# Exploring a minibinder for a Dermacoccus recombinase family protein

The target is a recombinase family protein from Dermacoccus.

Target sequence: MARPQVTTYGYARVSTDKQRASLDTQREALVSRGIEARHVYADVCSGAKKSRPEFDALVRAVDDGDVIVCSKIDRLGRTMFETMETVLDLAQRGVVVETDDMGVLDPHSAAGEAQINLMLAFAQFERRRLIERTNEGVARARAQGKKLGRPTKVTPSLRSAMIAAHESGMSISEIARLHGMSRDTVRRALSGSRPTP

Starting binder: SLSKEQKEGIENFKKRIKEAEGNEEDKKEAEEALDTLLEKGEEITEKEAIEILEKVQKFLEDVELTGEIEDKLQFLFFMLLKLVQ

Co-folded model of the target and the binder:
Amino acid sequence: MARPQVTTYGYARVSTDKQRASLDTQREALVSRGIEARHVYADVCSGAKKSRPEFDALVRAVDDGDVIVCSKIDRLGRTMFETMETVLDLAQRGVVVETDDMGVLDPHSAAGEAQINLMLAFAQFERRRLIERTNEGVARARAQGKKLGRPTKVTPSLRSAMIAAHESGMSISEIARLHGMSRDTVRRALSGSRPTP
Amino acid sequence: SLSKEQKEGIENFKKRIKEAEGNEEDKKEAEEALDTLLEKGEEITEKEAIEILEKVQKFLEDVELTGEIEDKLQFLFFMLLKLVQ
Repeated sequence: MARPQVTTYGYARVSTDKQRASLDTQREALVSRGIEARHVYADVCSGAKKSRPEFDALVRAVDDGDVIVCSKIDRLGRTMFETMETVLDLAQRGVVVETDDMGVLDPHSAAGEAQINLMLAFAQFERRRLIERTNEGVARARAQGKKLGRPTKVTPSLRSAMIAAHESGMSISEIARLHGMSRDTVRRALSGSRPTP
Repeated sequence: SLSKEQKEGIENFKKRIKEAEGNEEDKKEAEEALDTLLEKGEEITEKEAIEILEKVQKFLEDVELTGEIEDKLQFLFFMLLKLVQ
């Protein structure tokens, strides 16, 4: 059957620090590679905001066989774990991802299948490491609270561990069970770090 | 074969692992896995790449998380992704 035209998209991203000029450089590099300017998506991520509206639009626009080009793979997520989940989600949809540091991940190729298997193995180990790190934070908070004799609720270090776990994909229910707290307590601990809808 | 930058990156990661406090058996296995990568280079198979990654990550389970360690793990991971093509 005839397939729709394959479209190549570009994605660029910078923080709000000194990197705004770098965004123009990234866009120009993508266009110089033959990507149409209208297919280049770009985000400026500022402050504590985690919003990537252009990336979200790009993810909705791509279809099986399309290509996303980005200069570095870390543009696709804020952590290595988030980046891997994003690339895996795109690969499962048949989307080719190309970066200068990773190369080409084509889910339709034997090489792409090998790369996906590596990414799955990595993600499983990283998830386990994040759970272990959260357990250590809880143990330290309990010891510190018992040593001081003060009642301990959610300390700043415990809150930071919960945030890291949640940002790495752990559900609120898992975090609550791990820390021996209610889901409402976990939701309240996370609310100060999440942007409002 | 591996580039000079790739070889230096692997050697630097081995040095960091050797200096780190952790389970000594896991440390030895992680170092040997990186030696296998140095020896085989571009001939690394998918199975071997997964085994190398698993051994390094197993050692790192007992190591305090730092930005430096995450950077070195990221370097190794992307190198392996490029090699298994």

All structures and binding outcomes described here are computed predictions, not measurements.

## E61R

Q: Binder Glu61, on helix 3, forms a salt bridge with target Arg128. Hypothetically, would E61R make predicted binding worse or better?

A: Neither, by prediction, so the start remains the best design so far. Arg61 rests against target Arg129 and pairs with Glu132, apparently trading one salt bridge for an equivalent one.

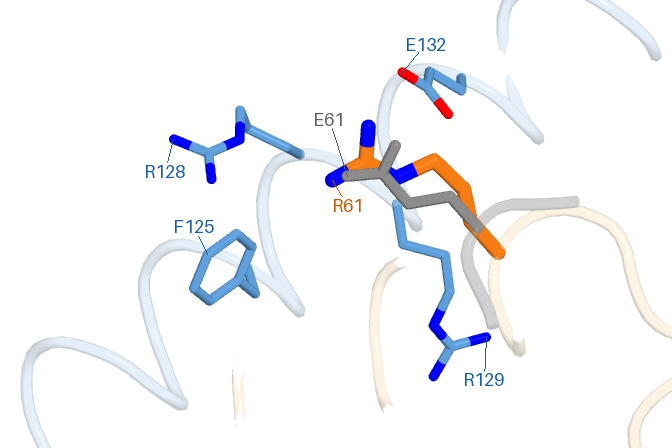
E61R, with the old side chain gray, the new one orange, and target Phe125, Arg128, Arg129 and Glu132 blue. Throughout, dashed lines are the polar contacts of just the one model drawn; only those that persist from model to model count as bonds in the text.

## F77V

Q: Binder Phe77, on helix 4, touches target Met84, Leu118, Met119 and Phe122. Is the F77V design expected to bind less well than the best design so far?

A: No, better binding is predicted, and F77V is carried forward. Val77 keeps target Met84 and Phe122, while binder Leu80 reaches target Leu118 and binder Gln85 hydrogen-bonds to the target's Met102 backbone. Removing the rigid ring may let the helix settle better.

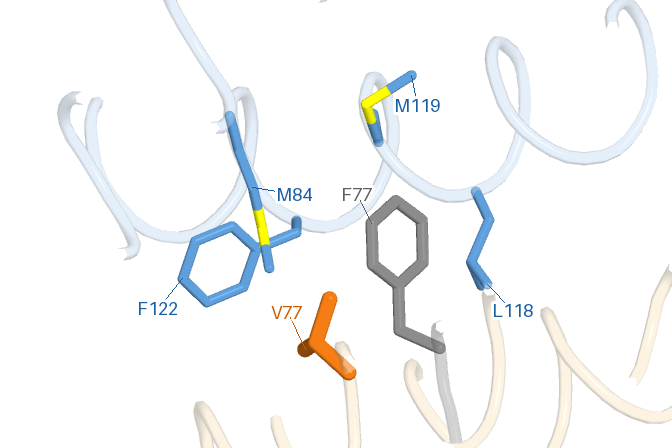
F77V beside target Met84, Leu118, Met119 and Phe122.

## E21Y+E46M+E64R

Q: Binder Glu46, on helix 3, touches target Ala114 and hydrogen-bonds to Asn117. In the binder's loops, Glu21 has no lasting contact and Glu64 grazes target Arg133. How would E21Y+E46M+E64R change the interaction?

A: It is predicted to weaken greatly. The binder shifts, Met46 meets target Ala114 and Gln115, and neither loop replacement engages. Losing the hydrogen bond may contribute.

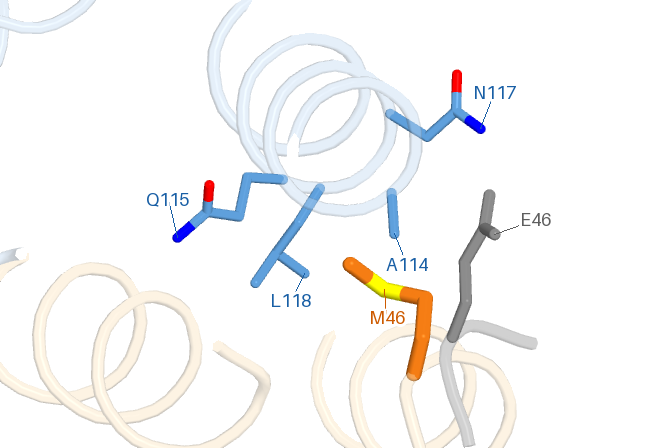
E46M beside target Ala114, Gln115, Asn117 and Leu118.

## D62E+E64T+Q74E

Q: Binder Asp62, on helix 3, has no regular partner, Glu64 grazes target Arg133, and binder Gln74, on helix 4, touches target Met80. Does D62E+E64T+Q74E compromise recognition?

A: Yes, predicted recognition suffers severely. No reliable bound arrangement emerges, so contacts cannot explain the loss.

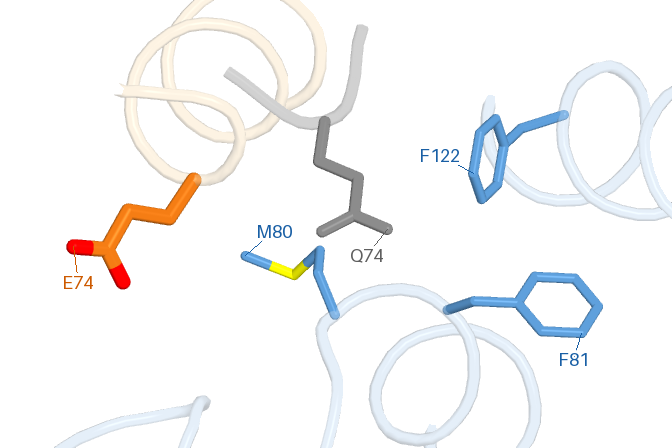
Q74E overlaid on the earlier pose, near target Met80, Phe81 and Phe122.

## E68Q+E70R+L81F

Q: On binder helix 4, Glu68 and Glu70 lack lasting contacts. Leu81 nestles among target Met84, Met102, Gln115, Leu118 and Met119, its backbone hydrogen-bonding to Gln115. Could you assess whether E68Q+E70R+L81F is predicted to make a better or worse binder?

A: A far worse one, as modelled, with no dependable placement. A ring at binder position 81 may overfill the pocket, though that replacement is not tested alone.

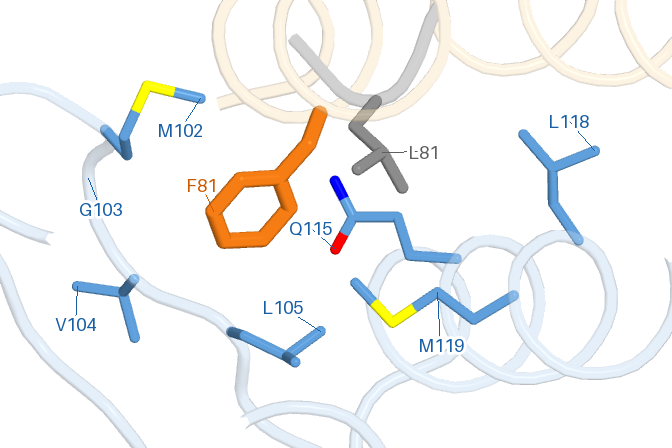
L81F beside target Met102, Gln115, Leu118 and Met119.

## E54K+Q57H+F78M

Q: On binder helix 3, Glu54 grazes target Ala121 and Gln57 touches target Phe125. Binder Phe78, on helix 4, contacts target Ile73, Met80 and Met102. Would E54K+Q57H+F78M make modelled binding worse or better?

A: Better, by prediction, and all three replacements are carried forward. The binder shifts, with Lys54 and His57 both against target Phe125. His57 also touches target Phe122 and hydrogen-bonds to Glu126, while Met78 keeps target Ile73. These gains may outweigh binder Glu61's lost salt bridge, but no single replacement can be credited.

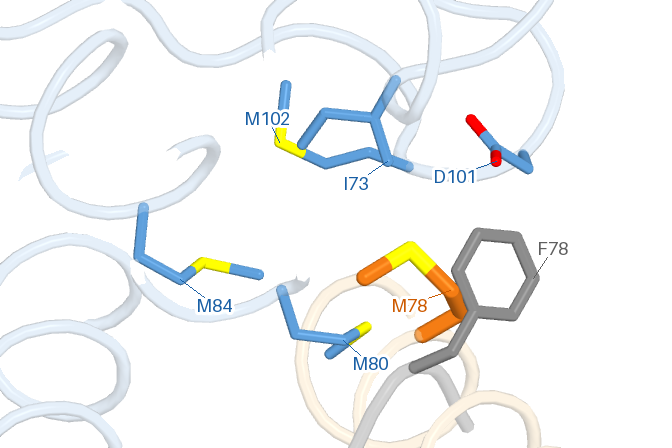
F78M beside target Ile73, Met80, Met84, Asp101 and Met102.

## E46K+H57N+L81Y

Q: Binder Glu46 and His57 hydrogen-bond to target Asn117 and Glu126 respectively, and Leu81 sits by target Leu118 and Met119. Is weaker binding predicted with E46K+H57N+L81Y?

A: Yes, much weaker binding is predicted, with no convincing complex. Reversing a charge, shortening a hydrogen-bonding side chain and crowding the pocket could each contribute.

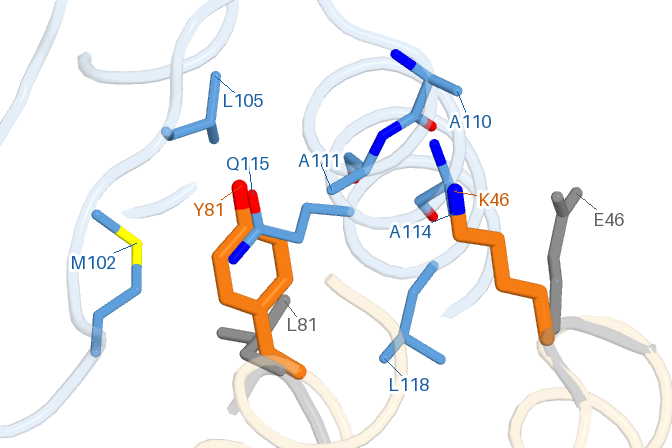
L81Y and E46K overlaid on the earlier pose, near target Met102, Ala114, Gln115 and Leu118.

## V77M

Q: Binder Val77 now touches target Met80 and Phe122. How would V77M change the interaction?

A: Little change is predicted, so valine stays. Met77 reaches target Leu118, Met119 and Phe122. Length seems tolerated here, suggesting that phenylalanine's drawback is its bulky, rigid shape.

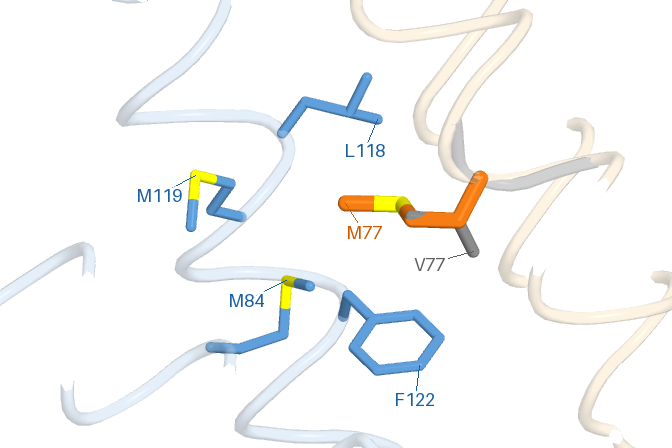
V77M near target Met84, Leu118, Met119 and Phe122, with the old binder overlaid on the new pose.

## H57A+V77I+L81M

Q: Binder His57 contacts target Phe122, Phe125 and Glu126. Binder Val77 touches target Met80 and Phe122, and Leu81 fills the pocket by target Leu118. Does H57A+V77I+L81M compromise recognition?

A: Yes, predicted recognition declines. Ala57 keeps only target Phe125, Ile77 touches target Met84 and Phe122, and Met81 exchanges target Leu118 for Met84. Losing histidine's ring and hydrogen bond is one plausible cause.

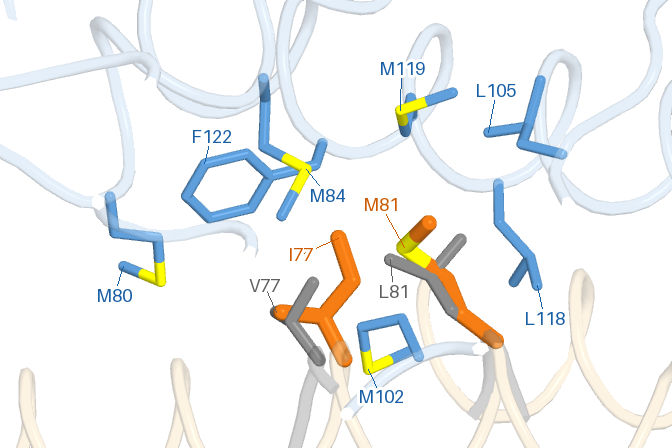
L81M and V77I beside target Met84, Met102, Leu118, Met119 and Phe122.

## E46Y+A49V+D62E

Q: On binder helix 3, Glu46 bonds to target Asn117, Ala49 touches target Leu118, and Asp62 lies near the like-charged target Glu136. Could you judge whether E46Y+A49V+D62E is expected to make a better or worse binder?

A: A far worse binder is predicted, and its placement is uncertain. Larger side chains at binder positions 46 and 49 may hold the helices apart.

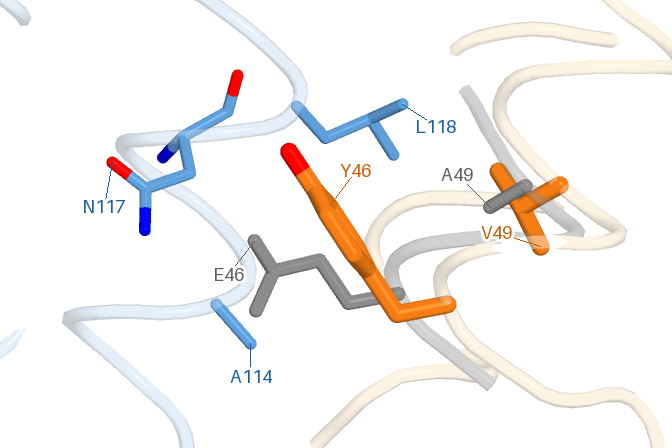
E46Y and A49V beside target Ala114, Asn117 and Leu118.

## E46Q+A49F+L53M

Q: Binder Glu46 contacts target Ala114 and Asn117. Binder Ala49 and Leu53 share target Leu118, with Leu53 also touching target Phe125. Hypothetically, would E46Q+A49F+L53M make predicted binding worse or better?

A: Far worse, as computed, without a trustworthy complex. Fitting phenylalanine into alanine's space may be the difficulty, although the replacements cannot be separated.

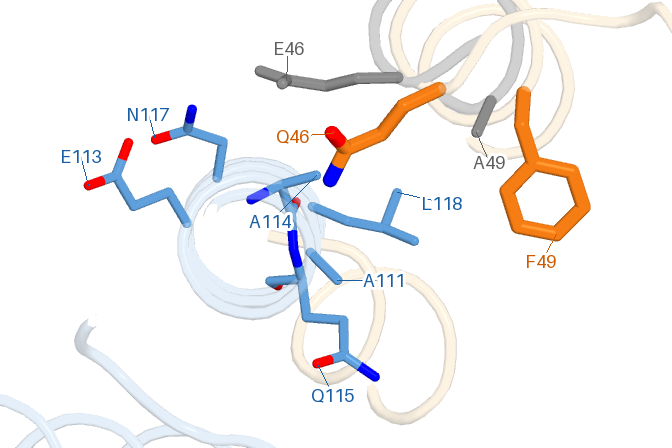
E46Q and A49F overlaid on the earlier pose, near target Ala114, Asn117 and Leu118.

## E64D+Q74M+V84S

Q: Binder Glu64 grazes target Arg133. On binder helix 4, Gln74 touches target Met80, and Val84 touches target Ala114 and Gln115. Is E64D+Q74M+V84S expected to bind less well than the best design so far?

A: Yes, predicted binding is much weaker. Asp64 gains a salt bridge with target Arg133 and Met74 spreads across target Met80, Thr83 and Met84, but Ser84 only skims the surface. Lost nonpolar packing at the helix end may outweigh those gains.

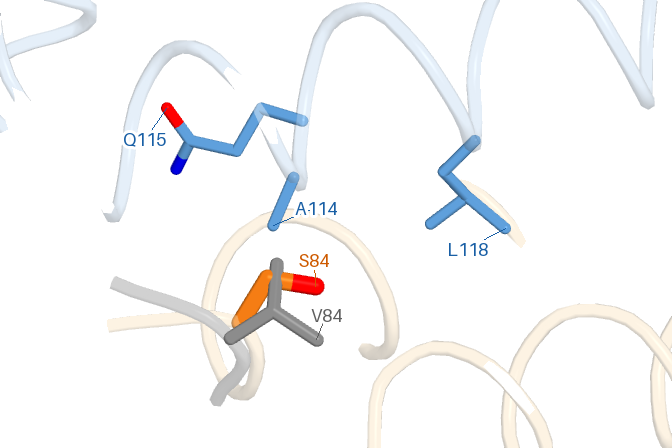
V84S beside target Ala114, Gln115 and Leu118.

## L53E+K54I+L60V

Q: Binder Leu53 and Lys54 lie against target Phe125, Leu53 also touches target Leu118, and binder Leu60's backbone hydrogen-bonds to target Arg133. How would L53E+K54I+L60V change the interaction?

A: It is predicted to weaken sharply, leaving no credible binding position. Burying glutamate's charge against a hydrophobic patch is a likely cost.

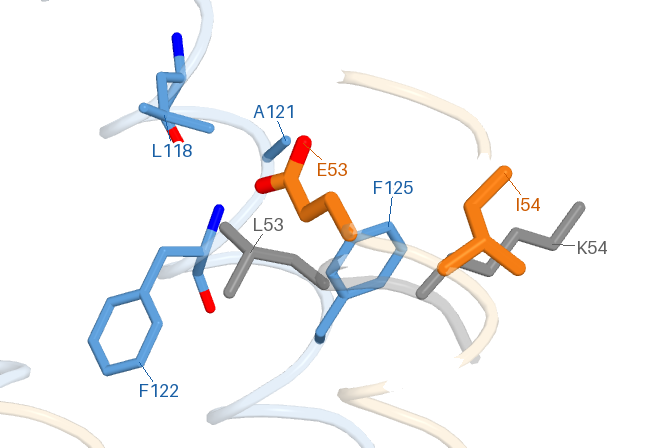
L53E and K54I overlaid on the earlier pose, near target Leu118, Ala121, Phe122 and Phe125.

## Q6D+Q74D+V84L

Q: Binder Gln6, on helix 1, has no lasting contact, Gln74 touches target Met80, and Val84 touches target Ala114 and Gln115. Does Q6D+Q74D+V84L compromise recognition?

A: No, predicted recognition improves, and all three replacements are carried forward. Asp6 stays unengaged, Asp74 keeps target Met80, and Leu84 adds target Leu118. Binder Gln85 also hydrogen-bonds to the target's Val104 backbone. Leucine's longer nonpolar reach is a plausible reason, consistent with the serine design, though neither replacement is isolated.

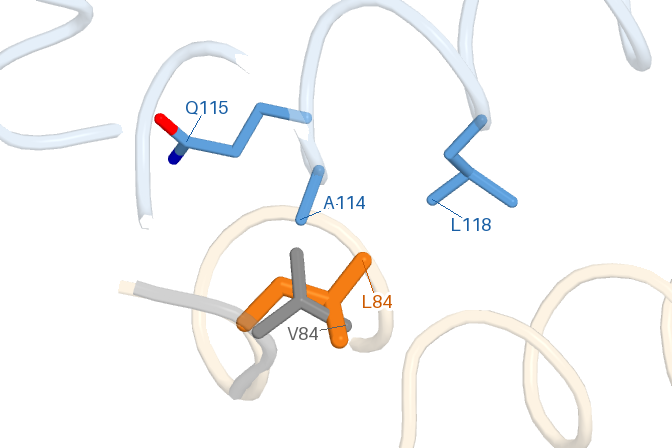
V84L beside target Ala114, Gln115 and Leu118.

## E61D

Q: Binder Glu61 now only brushes target Arg128, Arg133 and Glu136. Could you assess whether E61D is expected to make a better or worse binder?

A: Neither; predicted binding is comparable, so glutamate stays. Asp61 forms a salt bridge with target Arg128 but also approaches Glu132, so attraction and repulsion may cancel.

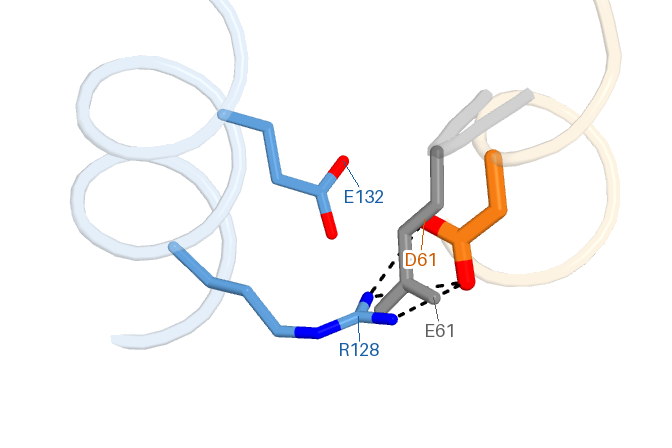
E61D beside target Arg128 and Glu132.

## E46R+L73I+L80Q

Q: Binder Glu46 hydrogen-bonds to target Asn117. On binder helix 4, Leu73 touches target Phe122 and Leu80 grazes target Leu118. Would E46R+L73I+L80Q make modelled binding worse or better?

A: Far worse, by prediction, with no reliable complex. Losing Glu46's bond or bringing a polar glutamine toward target Leu118 could be responsible.

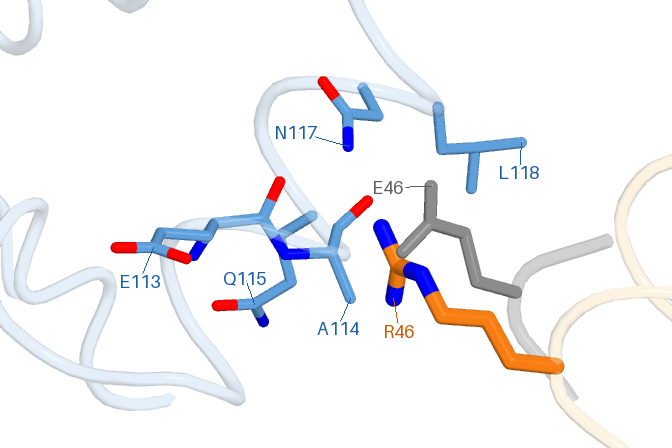
E46R overlaid on the earlier pose, near target Glu113, Ala114, Asn117 and Leu118.

## L73M

Q: Binder Leu73 rests against target Phe122. Is the L73M design expected to bind less well than the best design so far?

A: No, comparable binding is predicted, and leucine stays. Met73 touches the same ring, suggesting that either nonpolar side chain serves.

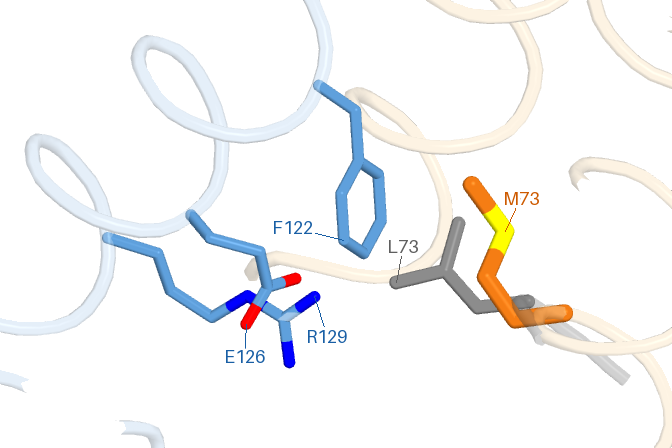
L73M beside target Phe122, Glu126 and Arg129.

## L65W

Q: Binder loop residue Leu65 brushes target Arg129 and Arg133. How would L65W change the interaction?

A: It likely wouldn't, as modelled, so leucine stays. Trp65 lies against target Arg129, but binder Gln85 loses its hydrogen bond, perhaps offsetting the gain.

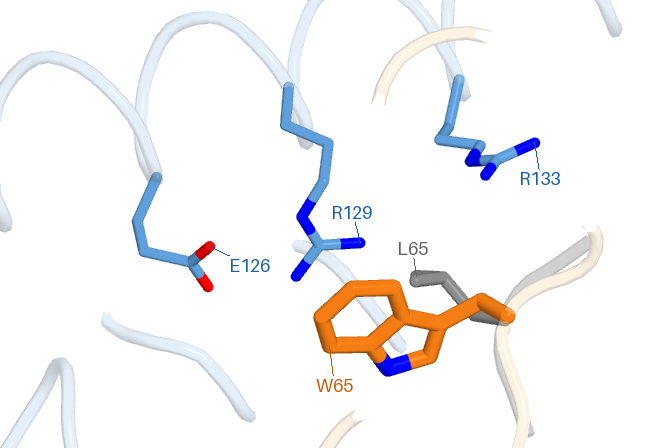
L65W beside target Glu126, Arg129 and Arg133.

## What this target wants from a binder

The best design overall carries Q6D+E54K+Q57H+Q74D+F77V+F78M+V84L. It is predicted to bind far better than the start, with a confidently modelled interface.

Final binder: SLSKEDKEGIENFKKRIKEAEGNEEDKKEAEEALDTLLEKGEEITEKEAIEILKKVHKFLEDVELTGEIEDKLDFLVMMLLKLLQ

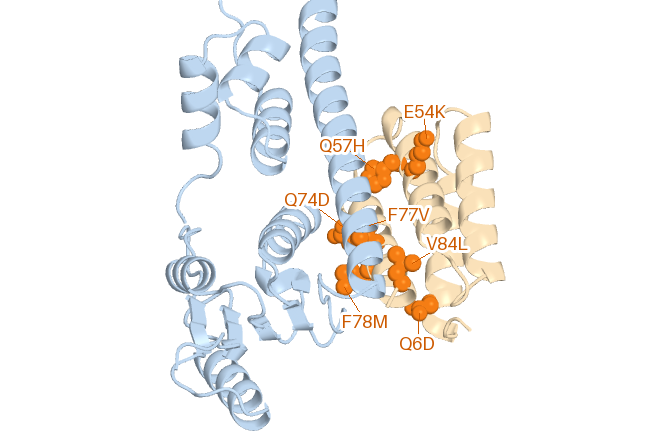
The final complex, with the target pale blue, the binder pale orange, and side chains that differ from the start as orange spheres.

The predictions favor two binder helices covering the target's hydrophobic surface around Leu118, Met119, Phe122 and Phe125. On binder helix 4, they favor nonaromatic, nonpolar side chains: leucine or methionine at 73, valine or methionine at 77, methionine at 78, and leucine at 81 and 84. On binder helix 3, they favor Ile50 and Leu53 for packing, Lys54 against target Phe125, and Glu46 and His57 for hydrogen bonds to target Asn117 and Glu126. The replacements tried at binder positions 61 and 65 bring no predicted gain.

Predicted binding falls in designs that replace binder Glu46 or His57, enlarge Ala49, put a charge at 53, a ring at 81 or serine at 84. These cautions all come from combined replacements, and only F77V shows a predicted benefit on its own.